# Side-chain replacements in a nanobody against a PemK/MazF toxin

The nanobody covered a patch of strands and loops on a type II toxin-antitoxin system PemK/MazF family toxin from Actinomycetes. This surface combined nonpolar isoleucines and prolines with lysines and exposed backbone groups.

Target sequence: MRRGEIWTVLADGYARKPRPVVVVQNDEIEGFDSTVVCLMISFTSDDMTTRVKVPPTAQNGLIKISWVMTEKILAVHTSALGQRIGILEDDVMRQVEKKLAHVLAL

Starting nanobody: EVQLLESGGGEVQPGGSLRLSCAASGFTSSNYAMSWYRQAPGKQREWVSTISDDGTTLYAESVKGRFTISRDNAKNTLYLQMSSLRAEDTAVYYCAKAREDSYFGPKYESFYDYWGQGTLVTVKP

The two are predicted to dock like this:
């Protein structure tokens, strides 16, 4: 998996739905069986400063307007990643990077 | 119990138009993303267009500007209006229902759990 890719995360469990995540880990970081992601959601308020709107495209593989939640950062094991859905557009990923810097006070 | 039945295919001259229909039964189609796919002879099935449960529409680059996907919720029916048809549009066209409230789209046929049997569109050379 590479930075900017959207993947499914499948929790082992009967009632859980696949959730979209975007990989935000620097590609130069190697040798781990996990990666750092942000969660995605299909609705949000326009006044949420930590979220980035993602219009659906053929490239990113989404079928509805979604948001990257830069405040929902987590590490996931690569075994928990299901299918690669697509890759964020560069301009969207740059917005994600700016929001992540803000969230982390960098 | 879920069924999808495509209709409206036929033979047409280049530059012509057709409207495909997909009658859905056994589920409320407006609760799901619905897609059109097509398969030309000897080729892999390819995505054409999607309408999401929120009404957002997406198109493959090869059909953008020529095809329009729509849905009539009262009739539980999906449409594909095709115009400016070309020989390369010749294919069997399938409608497909996405699983559950999916975020995921067109590259991954595994996200669609029900498919129609298809309707043939032939654009004369």
């Amino acid at each position: 998996m590479r930075r900017g890719e959207i993947w499914t995360v499948l929790a082992d469990g009967y009632a859980r739905k696949p959730r979209p995540v975007v990989v935000v880990q620097n590609d130069e970081i190697e040798g781990f069986d996990s990666t750092v992601v942000c969660l995605m959601i299909s609705f949000t308020s326009d006044d949420m400063t930590t979220r980035v709107k993602v219009p659906p495209t053929a490239q990113n593989g989404l079928i509805k307007i979604s948001w990257v939640m830069t405040e929902k950062i987590l590490a996931v094991h690569t075994s928990a990643l299901g299918q690669r859905i697509g890759i964020l557009e560069d301009d969207v990923m740059r917005q994600v990077e700016k929001k992540l810097a803000h969230v982390l006070a960098l | 119990e879920v069924q999808l039945l495509e209709s409206g295919g036929g033979e047409v001259q280049p530059g012509g138009s057709l409207r495909l229909s997909c009658a859905a039964s056994g589920f409320t189609s407006s609760n799901y993303a619905m897609s059109w796919y097509r398969q030309a002879p000897g080729k892999q099935r390819e995505w054409v267009s999607t309408i999401s449960d929120d009404g957002t529409t997406l198109y493959a680059e090869s059909v953008k500007g020529r095809f329009t996907i729509s849905r009539d919720n009262a009739k539980n029916t999906l449409y594909l209006q095709m115009s400016s048809l070309r020989a390369e549009d010749t294919a069997v066209y399938y409608c497909a229902k996405a699983r559950e409230d999916s975020y995921f789209g067109p590259k991954y046929e595994s996200f669609y759990d029900y498919w129609g049997q298809g309707t043939l569109v032939t654009v004369k050379p």

Every structure and change in binding was a prediction, not a measurement. Numbering is sequential along each chain, and residues belong to the binder unless marked as the target's.

CDR2 lay against target P56, I63 and K64, while CDR3 ran along the backbone of target G61 and I63 and reached target T8, P20, I41, S42 and I85. Each variant was made from, and compared with, the incumbent, meaning the best design so far.

## S110->L

S110->L in CDR3 was predicted to weaken binding. Serine had only grazed target Q83, and the variant could not be placed reliably. A larger, nonpolar side chain may have suited this polar edge poorly.

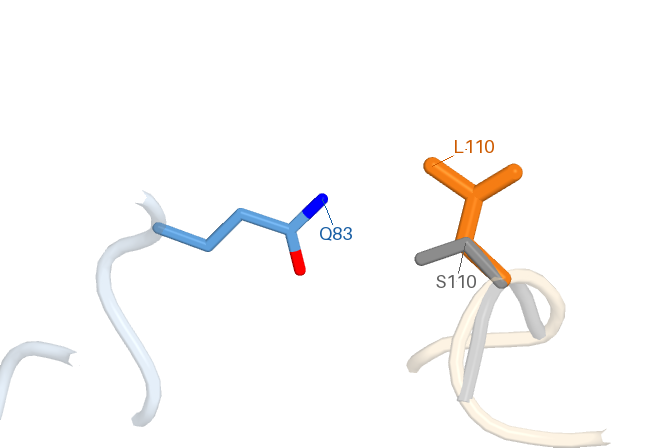
S110->L overlaid on the incumbent's pose near target Q83, with the old side chain gray, the new one orange and the target residue blue. Here and below, any dashes link polar atoms that lie close in one sampled model; the text goes by what most predictions agree on, which may be fewer bonds.

## Y103->E + Y108->L

The CDR3 variant Y103->E + Y108->L was expected to be a weaker binder. Y103 had rested against target P20, I41 and S42 and hydrogen-bonded to the backbone of target S42 and I63, while Y108 had met target I85. The new arrangement was uncertain. Losing two rings probably cost packing, but their effects could not be separated.

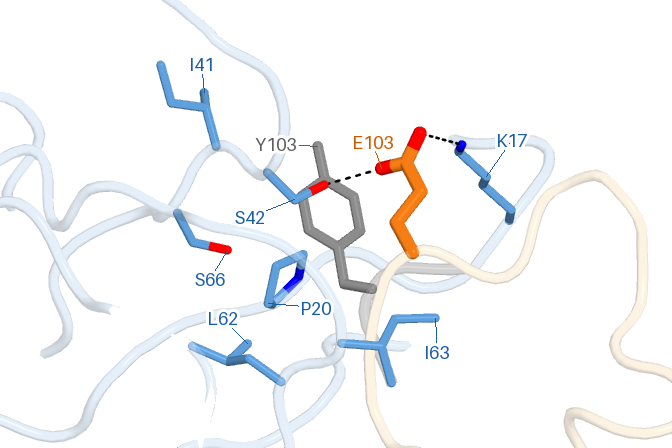
Y103->E beside target P20, I41, S42 and I63.

## T50->M

In CDR2, T50->M was predicted to weaken binding. Threonine had sat against target I63. The longer methionine may have crowded that contact, although no dependable geometry emerged to confirm it.

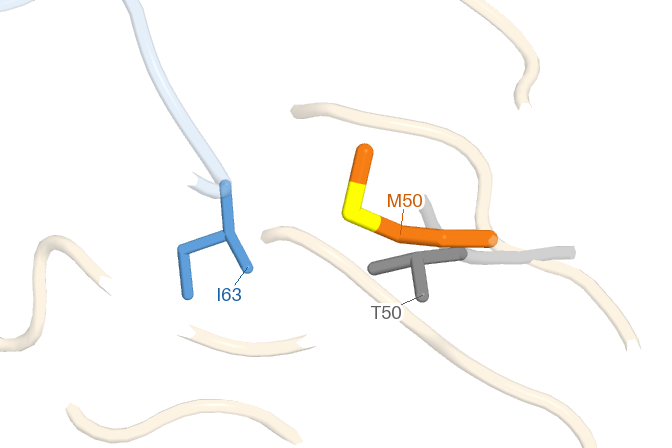
T50->M beside target I63.

## Y103->E + K107->W

Combining Y103->E + K107->W was expected to give a weaker binder. Besides removing the ring at 103, it put a bulky indole where the CDR3 lysine had lightly brushed target A58, Q59 and I85. With the new contacts unresolved, either replacement could have contributed.

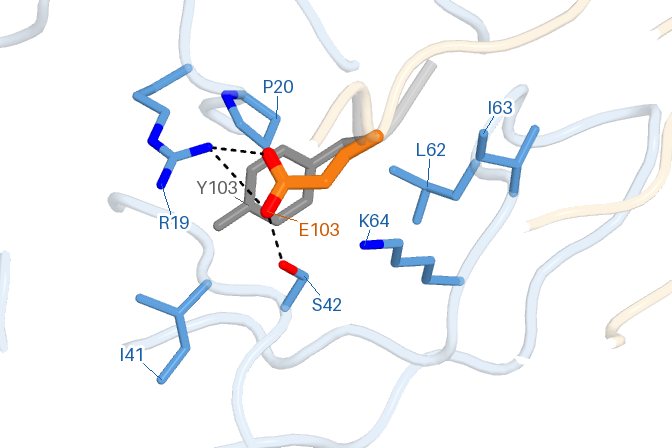
Y103->E among target P20, I41, S42 and K64.

## S110->Y

S110->Y was predicted to weaken binding. The serine's faint contact with target Q83 gave way to an uncertain fit. Tyrosine, unlike leucine, retains a hydroxyl, so their shared outcome suggested a problem of bulk.

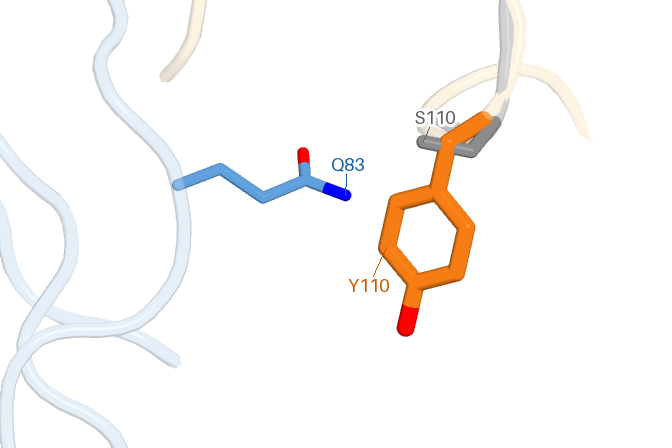
S110->Y overlaid on the incumbent's pose near target Q83.

## Y103->H + F104->W

With Y103->H + F104->W, the nanobody was expected to be a weaker binder. F104 in CDR3 had nestled against target T8, P20 and I85, next to the site occupied by Y103. Neither new ring could be located confidently. Aromatic character alone seemed insufficient, with size or polarity mattering at one or both positions.

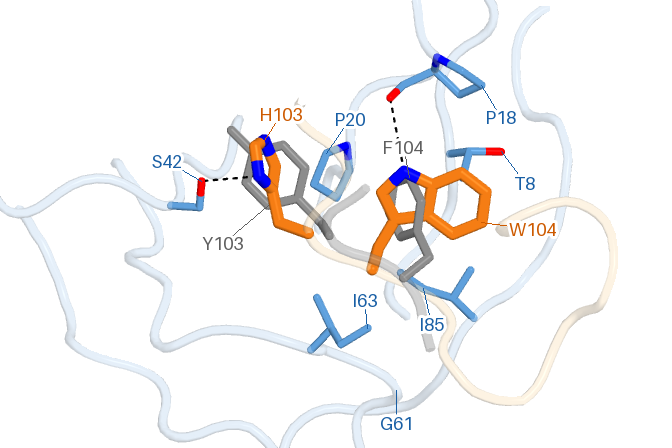
Y103->H + F104->W near target T8, P20, S42 and I85.

## K107->T

The replacement K107->T was predicted to weaken binding. Lysine had only skimmed target A58, Q59 and I85, and threonine's placement was unclear, so the contacts did not explain the result.

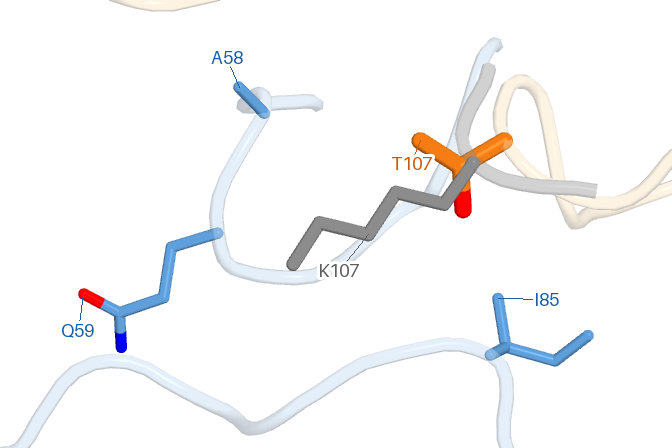
K107->T near target A58, Q59 and I85.

## Y103->E

On its own, Y103->E was expected to yield a weaker binder. No reliable complex emerged, but glutamate probably made a poor substitute for a ring against nonpolar target P20 and I41, since burying a charge is costly. This replacement could account for the outcome of both earlier pairs containing it, leaving their other replacements unjudged.

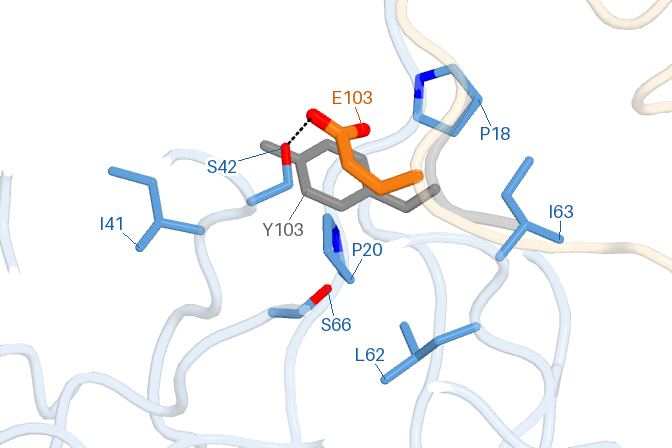
Y103->E near target P20, I41, S42 and S66.

## F104->V

F104->V was predicted to weaken binding. Valine is hydrophobic but probably too short to span target T8, P20 and I85 as phenylalanine had. Its own contacts remained uncertain.

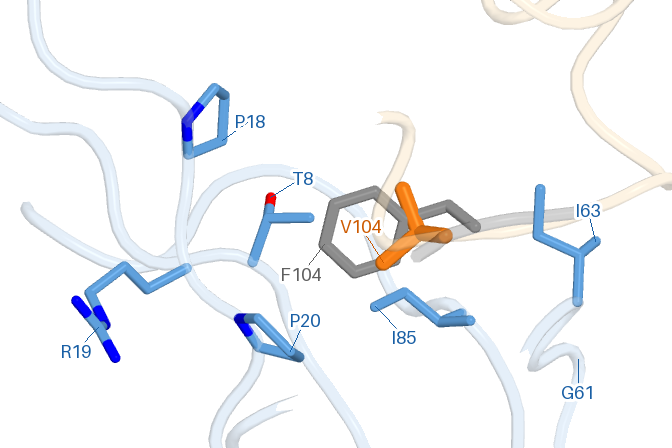
F104->V beside target T8, P20 and I85.

## F104->I + Y108->N

The variant F104->I + Y108->N was expected to be a weaker binder. Both original rings had touched target I85, and their smaller successors could not be positioned reliably. Reduced nonpolar coverage was a plausible cause, though neither replacement was isolated.

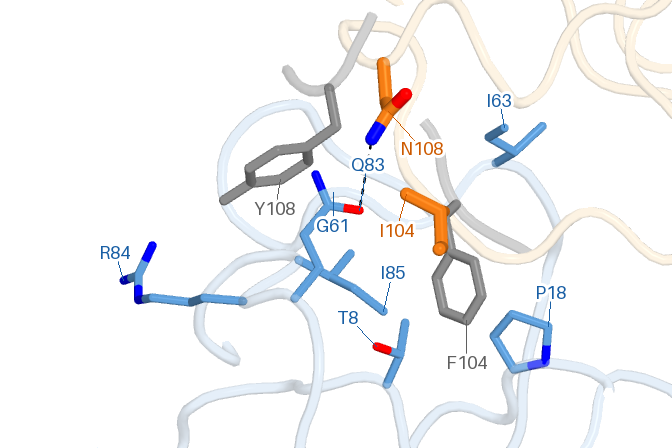
F104->I + Y108->N near target T8, Q83, R84 and I85.

## Y103->L

Y103->L was predicted to weaken binding. Leucine lacked both the flat face that had met target P20 and I41 and a hydroxyl for hydrogen bonding. Although its fit was unresolved, the result suggested that hydrophobicity alone did not satisfy this site.

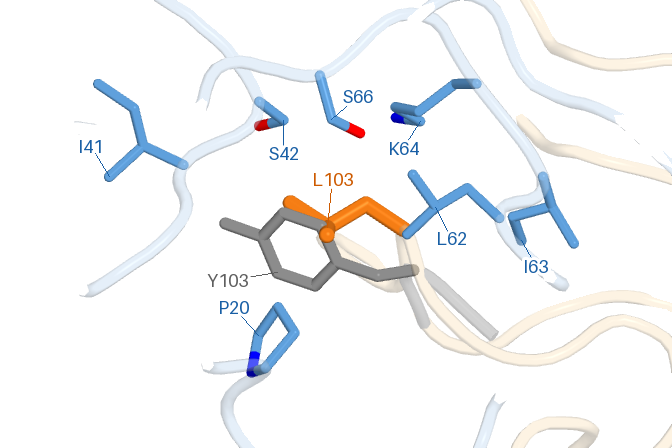
Y103->L among target P20, I41, S42 and I63.

## F104->V + G105->Y

Together, F104->V + G105->Y were expected to make a weaker binder. G105 in CDR3 had formed a main-chain hydrogen bond with target G61, a close approach that tyrosine might obstruct. The new geometry was uncertain, however, and F104->V had already been unfavorable alone.

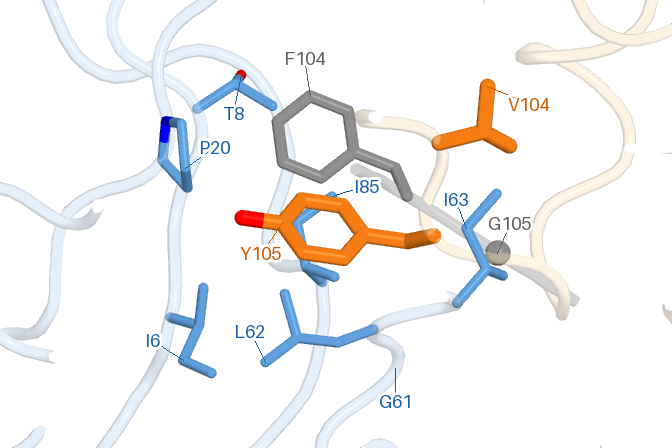
F104->V + G105->Y overlaid on the incumbent's pose near target T8, P20, G61 and I85.

## S52->H

S52->H in CDR2 was predicted to weaken binding. Serine had hydrogen-bonded to the backbone of target I63. Histidine, which could not be placed with confidence, may have been too large to do likewise. The starting design was still the incumbent.

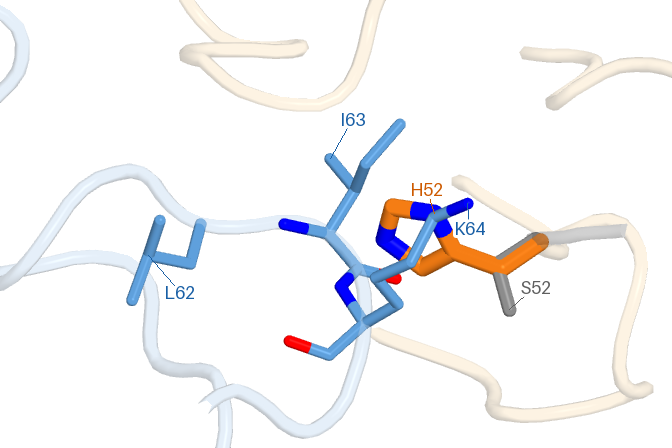
S52->H overlaid on the incumbent's pose beside target L62, I63 and K64.

## A98->I + D101->G

The CDR3 variant A98->I + D101->G was expected to be a far stronger binder and became the incumbent. A98 had made no steady target contact, whereas isoleucine just reached target I63. Position 101 gave up its salt bridge with target K64, and glycine only brushed target K17.

Nearby, Y103 lost its hydrogen bond to the backbone of target S42 but gained packing against target L62 and K64, while P106 gained contact with target I63. Glycine's flexibility, isoleucine's bulk or both may have let the loop settle more closely. The gain could be credited only to the pair.

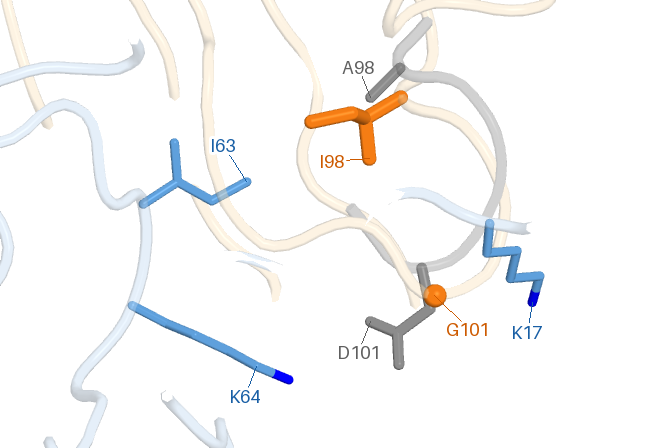
A98->I + D101->G near target K17, I63 and K64.

## Y103->W

Y103->W was predicted to strengthen binding and was carried forward. Tryptophan kept the packing against target P20, I41, S42 and K64 and the main-chain hydrogen bond with target I63. It lost contact with target L62 but hydrogen-bonded to target S66, which tyrosine had simply rested against. The indole probably suited this partly polar site by combining a broad face with an NH donor.

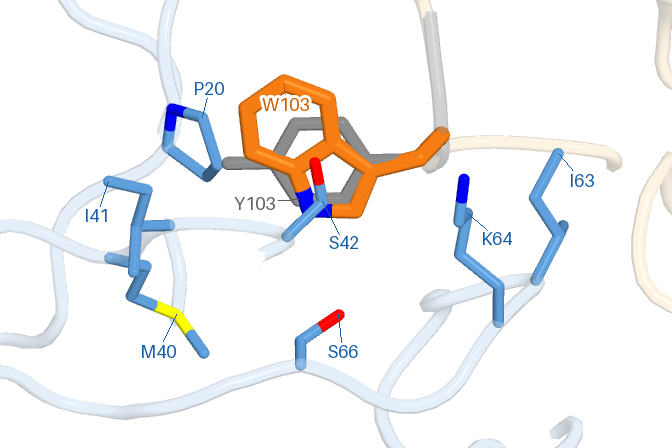
Y103->W among target P20, I41, S42, K64 and S66.

## Y108->N

Y108->N was predicted to leave binding about the same, so the incumbent kept tyrosine. That residue now lay against target Q83 and R84 and hydrogen-bonded to the latter's backbone. Asparagine instead bonded to target Q83, while T50 lost its contact with target I63. The new polar interaction may have offset the losses.

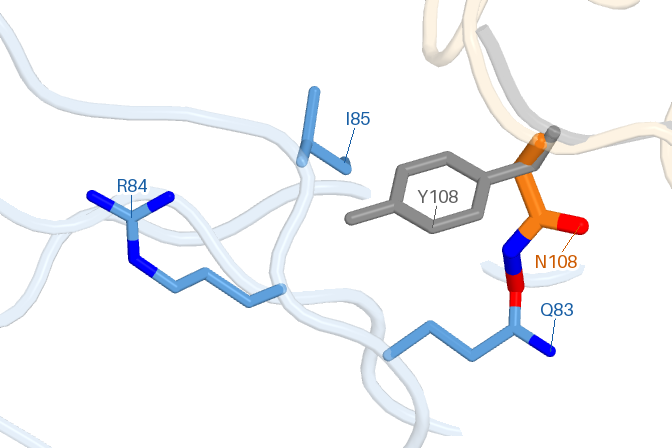
Y108->N beside target Q83, R84 and I85.

## W103->F

The W103->F variant was expected to bind about as well as the incumbent, and tryptophan stayed. Phenylalanine gave up the hydrogen bond to target S66 but packed against target L62 and S66, preserving the other contacts. The bond therefore appeared dispensable, and a well-fitted, largely nonpolar ring better explained the preferences at 103.

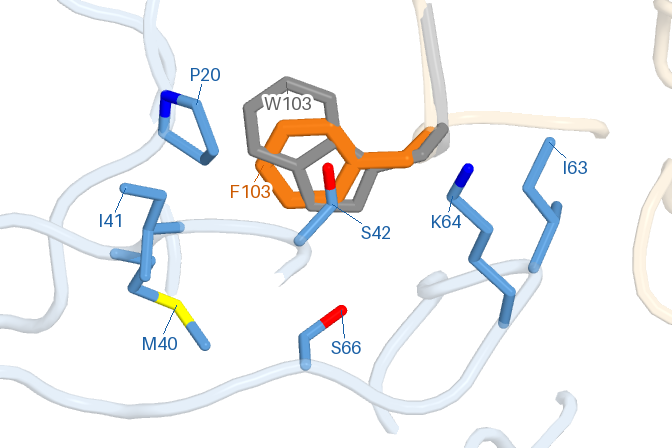
W103->F among target P20, I41, S42, K64 and S66.

## S102->I

S102->I in CDR3 was predicted to strengthen binding and was retained. Serine had scarcely met target I63, whereas isoleucine settled against target P18. This nonpolar contact with the proline ring plausibly outweighed the loss of packing between A33 in CDR1 and target I63.

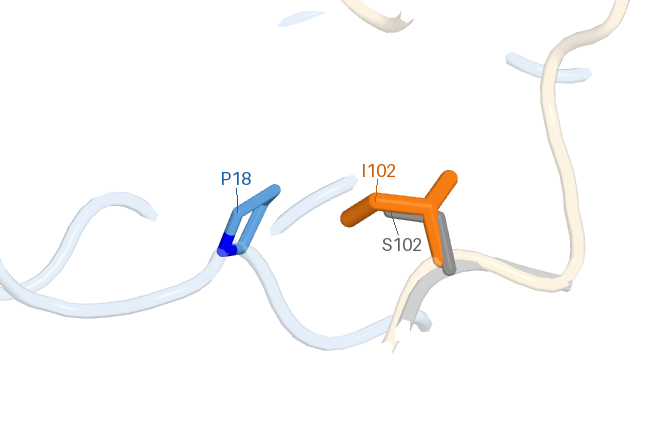
S102->I beside target P18.

## What this target wants from a binder

The best design carried A98->I + D101->G + S102->I + Y103->W. Its interface was modelled with confidence, and it was expected to be a far stronger binder than the starting nanobody.

Final sequence: EVQLLESGGGEVQPGGSLRLSCAASGFTSSNYAMSWYRQAPGKQREWVSTISDDGTTLYAESVKGRFTISRDNAKNTLYLQMSSLRAEDTAVYYCAKIREGIWFGPKYESFYDYWGQGTLVTVKP

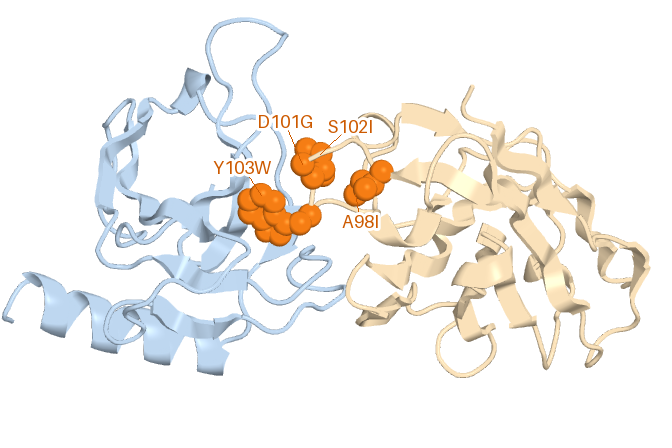
The whole final complex, with the target pale blue, the binder pale orange and side chains that differ from the start as orange spheres.

The predictions favored a largely nonpolar CDR3 core: isoleucine at 102 against target P18, tryptophan or phenylalanine at 103 against target P20 and I41, and phenylalanine at 104 across target T8, P18, P20, L62 and I85. Main-chain hydrogen bonds joined W103 to target I63 and G105 to target G61. I98 and G101 were favored together despite the loss of a salt bridge, and position 108 accepted tyrosine or asparagine.

In CDR2, the small polar T50 and S52 were preferred beside target I63 over the larger residues tried. D53 kept a salt bridge with target K64, and T56 and L58 covered target P56.

The predictions argued against glutamate or leucine at 103, valine at 104, threonine at 107, and added bulk at 50, 52 or 110.